User: How can a binder cover a greasy patch that has charged side chains running through it? That is the problem at this site on the FAD assembly factor SdhE, and my starting point is a helical minibinder of 79 residues.

Target: MLPLKQSEEALKDKRRLRWACRRGMLELDVLFEPFVDQAYDELSEEQKAVFRRLITCDDPDLFAWFMGHQKCEDEELAEMIRFMLSRVKV

Starting binder: HNNGSPAEQAFLDRQIYKRVALELIRLNMVILDRIEKGKDVELHLKEFMRLFNQLKSPSVAGSFIYFYNFAKMKVKEHQ

Reply: It has to fit against nonpolar target residues such as L26, L31, F63 and M67 while leaving acidic ones, such as E27, with water or a polar partner. All structures and effects described here come from a model's predictions of the interface, with nothing measured. Each design is compared with the template, meaning the best design so far.

User: What does Y17D do in the binder's first helix?

Reply: Y17 rests against target L26. With aspartate there, the design is predicted to bind far better, and it becomes the template. D17 still touches L26, but the pose shifts: binder K18 reaches target L26, binder R26 meets target V88, and binder S63 hydrogen bonds to target E27. Binder A21 loses its contacts, and binder R14 is no longer near the like charge of target R22. The gain may come from this broader rearrangement.

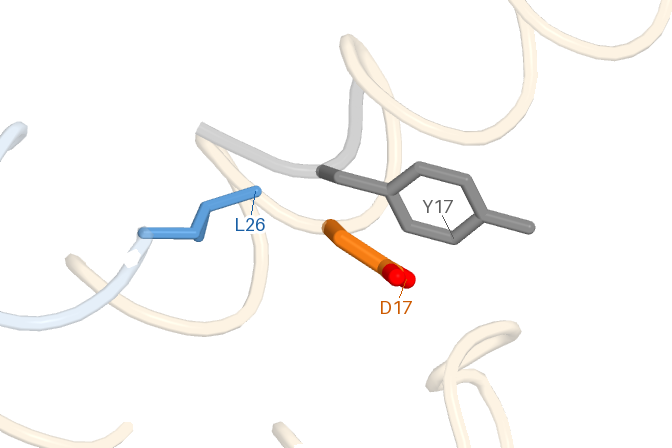
Binder substitution Y17D beside target L26, with the old side chain gray, the new one orange and the target's residues blue. The close-ups each come from a single predicted structure, whose polar contacts are dashed; only those that persist from model to model count as bonds in the text.

User: And S63Y, in the third helix?

Reply: Besides its hydrogen bond, S63 lies against target E27 and F63. Predicted affinity is far lower with tyrosine. The ring touches target M25, E27 and F63, but the hydrogen bond disappears, as does the contact between binder D17 and target L26. Extra bulk probably makes a poor trade for a hydroxyl placed next to the carboxylate.

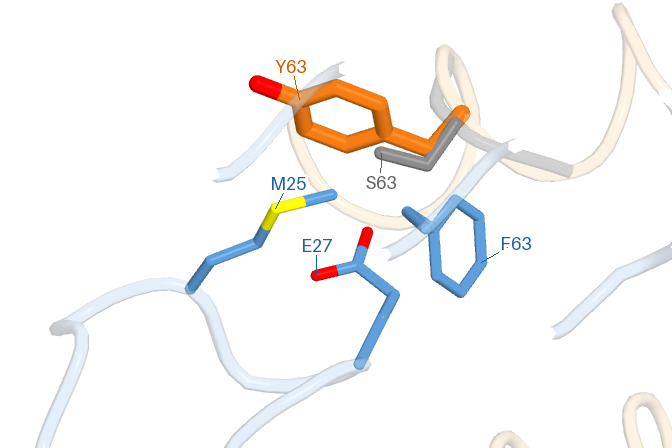
Binder substitution S63Y with target M25, E27 and F63.

User: How does M29L fare?

Reply: M29, in the first helix, contacts target L85 and K89. The leucine design scores below the template. It keeps L85 but loses K89, although binder F67 gains a contact with target F63. Methionine's longer, flexible chain may follow this surface more easily than a branched one.

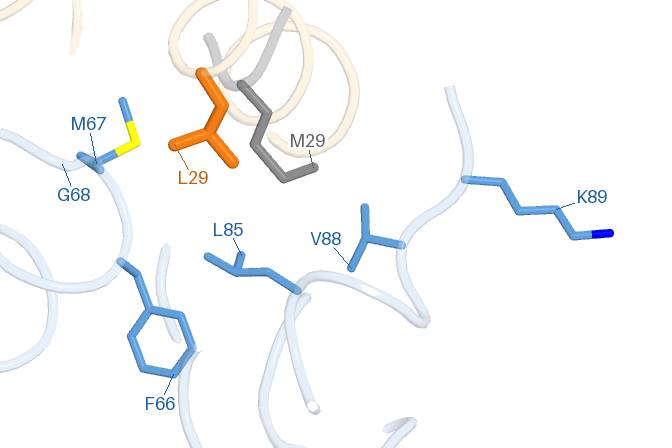
Binder substitution M29L among target residues including L85, V88 and K89.

User: What about F52I, in the second helix?

Reply: F52 has no lasting contact with the target. The substitution is predicted to strengthen binding and is carried forward. I52 also stays off the target, but the third helix adjusts: binder V60 meets target E27, binder Y66 hydrogen bonds to target H69, and target F63 touches binder F67 while losing binder S63. Altered packing within the binder may be responsible.

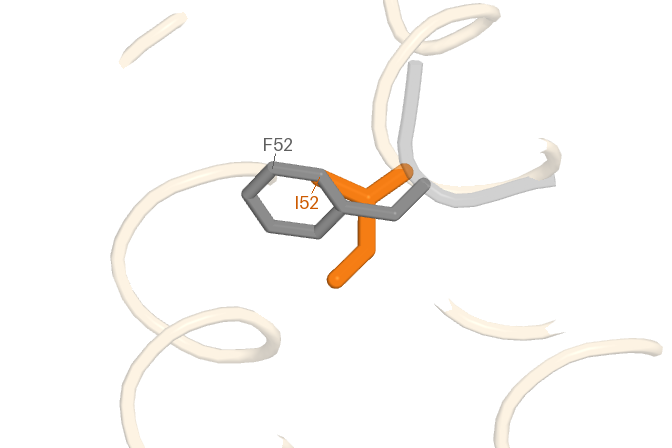
Binder substitution F52I, with no target residue near enough to draw.

User: Does H1N change anything?

Reply: H1 sits in the binder's terminal loop without a regular partner on the target. Predicted affinity is essentially unchanged, so the template keeps histidine. Asparagine finds no partner either, as might be expected outside the interface.

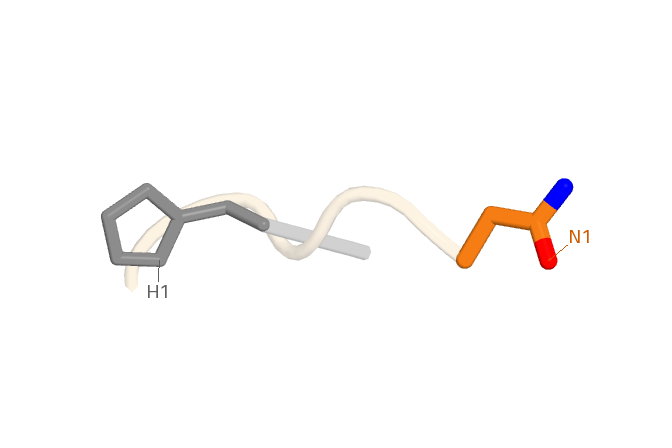
Binder substitution H1N, with the old binder overlaid on the new pose and no target residue within drawing range.

User: What happens with V60K?

Reply: V60, in the third helix, leans on target E27. The lysine design is predicted to bind far worse. K60 touches target L26 and forms no salt bridge with E27. Binder A21 and I25 gain contacts, but binder K18, N28 and F64 lose their packing against target L26, M67 and F63, respectively. A long, charged chain seems to disrupt the fit, even with an acid nearby.

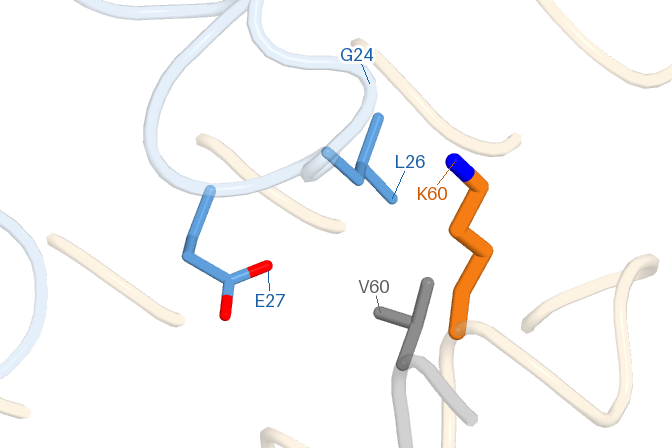
Binder substitution V60K with target G24, L26 and E27.

User: And I25A, in the first helix?

Reply: I25 nestles against target L31. Alanine is predicted to weaken binding greatly. It only grazes target L31 and M67, and a new contact between binder S63 and target F63 does not compensate. A lone methyl group probably leaves a hydrophobic space underfilled.

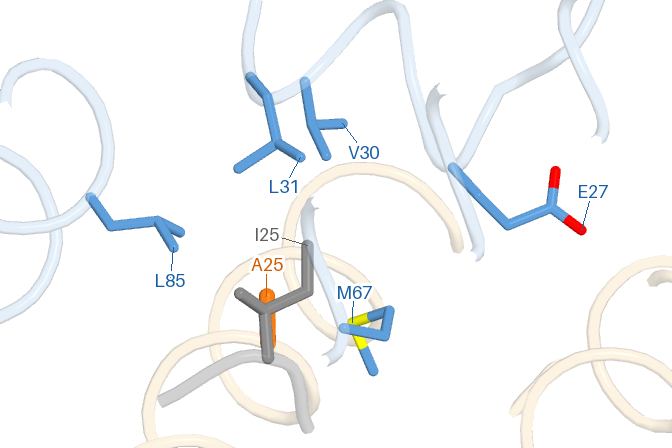
Binder substitution I25A with target E27, V30, L31, M67 and L85.

User: How does L32R compare?

Reply: L32, farther along that helix, touches G68 in a target loop. The design scores about level with the template and is not adopted. Arginine keeps the contact and adds a hydrogen bond to the G68 backbone, while binder F70 loses touch with G68. These changes may offset each other, or the bond may offer little over one to water.

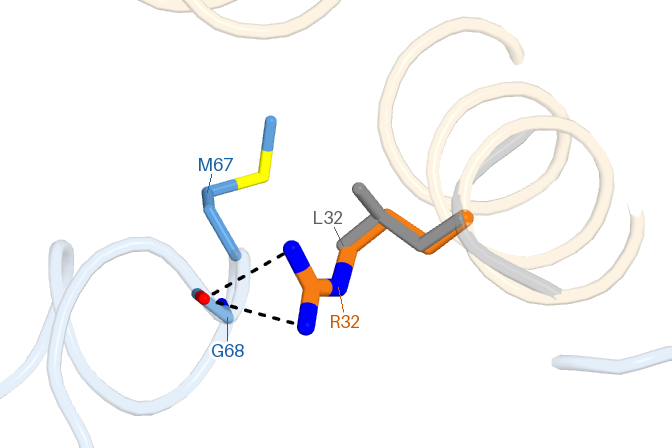
Binder substitution L32R beside target M67 and G68.

User: What does R14K do?

Reply: R14, in the first helix, forms a salt bridge with target D29 in the starting design, but in the template it merely brushes target L26. Lysine leaves predicted affinity about the same. It brushes L26 too, preserving both the charge and the marginal contact.

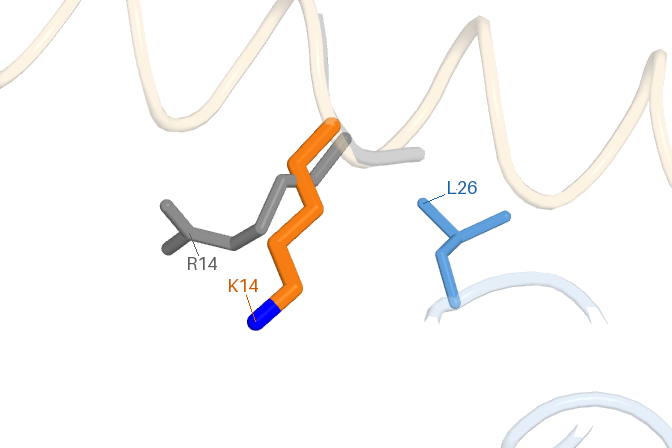
Binder substitution R14K near target L26.

User: And R14L, at the same position?

Reply: The template still has arginine at the edge of target L26. This design is predicted to bind about equally well, and R14 stays. Leucine makes the same faint contact, while binder V60 gains one with L26. Together, the two substitutions suggest that this pose does not depend on a positive charge here.

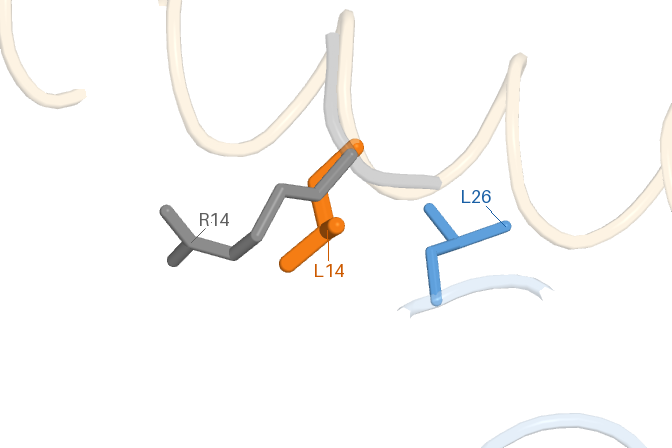
Binder substitution R14L near target L26.

User: What is the effect of Y66L?

Reply: Binder Y66, in the third helix, lies against target H69 and hydrogen bonds to it. Predicted binding hardly changes, and the template stands. Leucine has no persistent target contact, so the tyrosine's interactions appear dispensable.

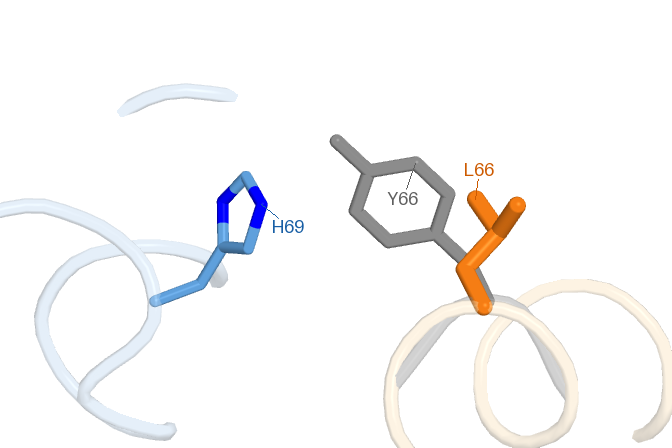
Binder substitution Y66L near target H69.

User: What about F64H, on the same helix?

Reply: Binder F64 contacts target E27, F63 and M67. Predicted affinity is lower with histidine. It hydrogen bonds to E27 but gives up F63 and M67, and among other shifts, binder N28 loses its packing against target M67. The new polar bond probably cannot repay the loss of hydrophobic coverage.

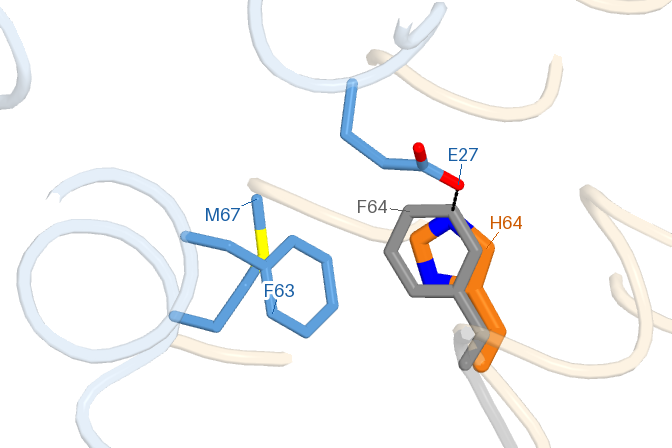
Binder substitution F64H with target E27, F63 and M67.

User: Returning to binder position 25, how does I25V do?

Reply: Here the isoleucine against target L31 is shortened by one carbon. The design is predicted to bind worse, though the drop is smaller than with alanine. Valine skims target L31, M67, L85 and V88 without settling against any. The order of isoleucine, valine and alanine suggests that nonpolar reach matters here.

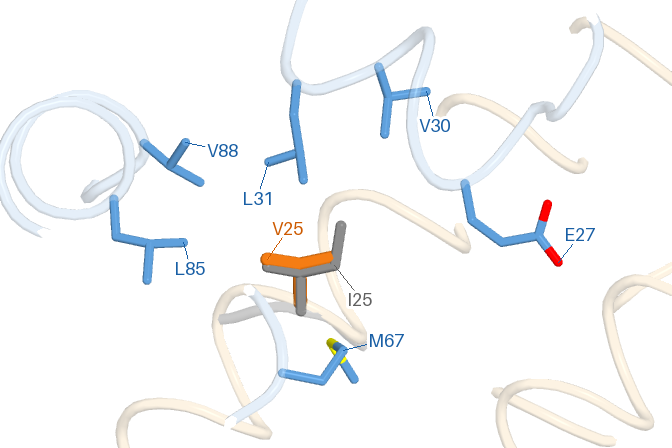
Binder substitution I25V among target residues including L31, M67, L85 and V88.

User: And F48N, in the second helix?

Reply: F48 touches target M67 in the starting design but has no consistent target contact in the template. Asparagine is predicted to weaken binding. It makes no such contact either, yet binder N28 loses both its packing and its backbone hydrogen bond with target M67, and binder F64 parts from target F63. Binder V60 and S63 each gain a contact. The ring may support neighbouring interface residues from behind.

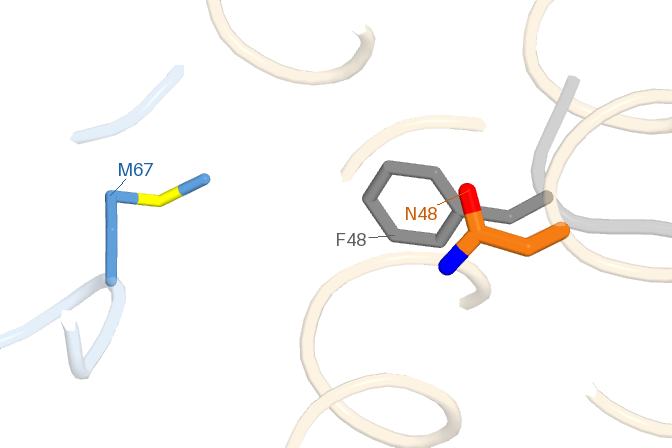
Binder substitution F48N near target M67.

User: What happens with L32A?

Reply: The template's L32 still lies beside target G68. Alanine scores about the same and is not carried forward. Both this position and binder F70 lose contact with G68, while binder V60 picks up target L26. With arginine also tolerated, the side chain here seems to matter little.

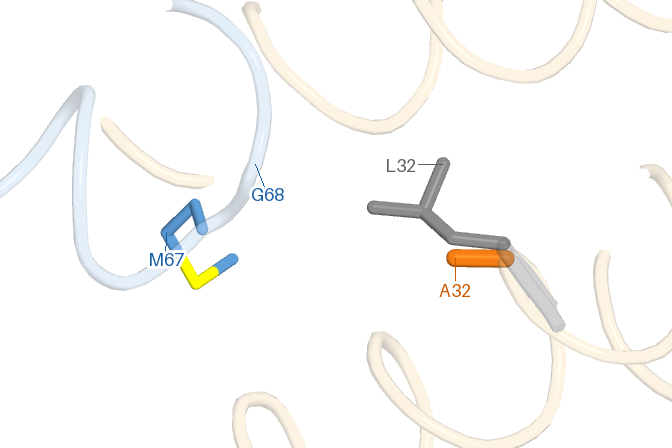
Binder substitution L32A beside target M67 and G68.

User: How does F67S fare?

Reply: Binder F67, in the third helix, touches target F63, M67 and H69. The serine design scores above the template and replaces it. S67 hydrogen bonds to target H69 as binder Y66 gives up its own bond, and binder V60 and S63 gain contacts with target L26 and F63, respectively. A small polar residue may let the helix settle more comfortably while satisfying the histidine.

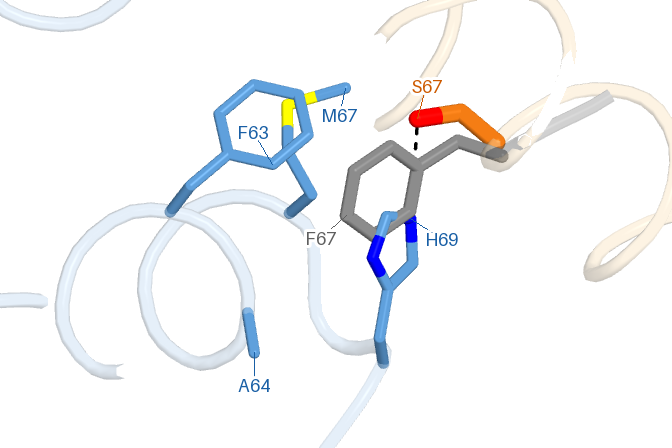
Binder substitution F67S with target F63, A64, M67 and H69.

User: What does H44D do?

Reply: H44, in the binder's second helix, makes no sustained contact with the target. Predicted affinity stays about level, so histidine is retained. Aspartate does not engage the target either, which probably explains why the added charge has so little effect.

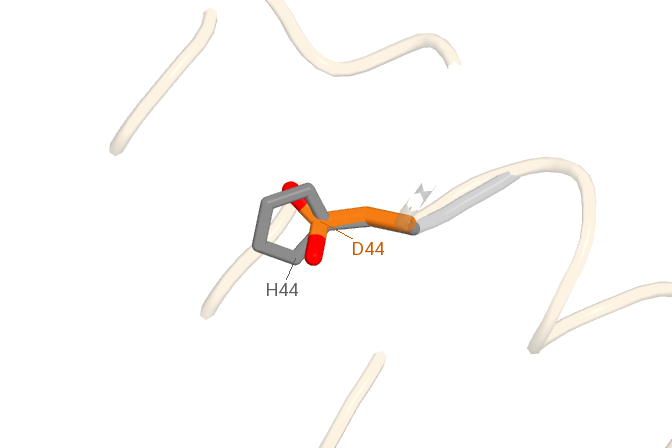
Binder substitution H44D, with no target residue close enough to show.

User: Which design comes out best overall?

Reply: The one carrying Y17D, F52I and F67S. It is predicted to bind far better than the start, and its interface is modelled with confidence.

Final binder: HNNGSPAEQAFLDRQIDKRVALELIRLNMVILDRIEKGKDVELHLKEFMRLINQLKSPSVAGSFIYSYNFAKMKVKEHQ

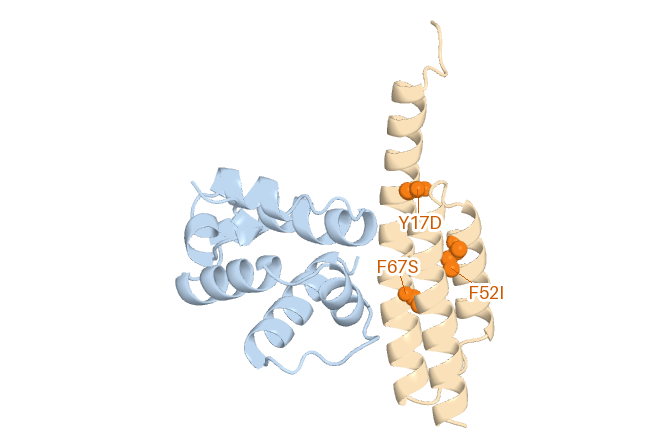
The whole final complex, with the target pale blue, the binder pale orange and the side chains changed by Y17D, F52I and F67S as orange spheres.

User: So what does this target want from a binder?

Reply: The predictions favor a hydrophobic centre built from the first and third helices. That means binder I25 reaching target L31, flexible M29 against target L85, V88 and K89, compact V60 beside target L26 and E27, and aromatic F64 across target F63 and M67.

Around that centre, they favor small polar side chains: binder S63 bonding to target E27, binder S67 bonding to target H69, and aspartate over tyrosine at binder position 17. Binder R26 and N28 hydrogen bond to the target backbone at V88 and M67, though no substitution tests them directly. Behind the interface, the binder does better with phenylalanine at 48 and isoleucine at 52, while its positions 1, 14, 32, 44 and 66 tolerate the changes tried.

The predictions argue against shortening binder I25, swapping M29 for leucine, placing lysine at 60 or tyrosine at 63, and making F48 or F64 polar. An added hydrogen bond is no guarantee of higher predicted affinity, especially when it costs hydrophobic contact.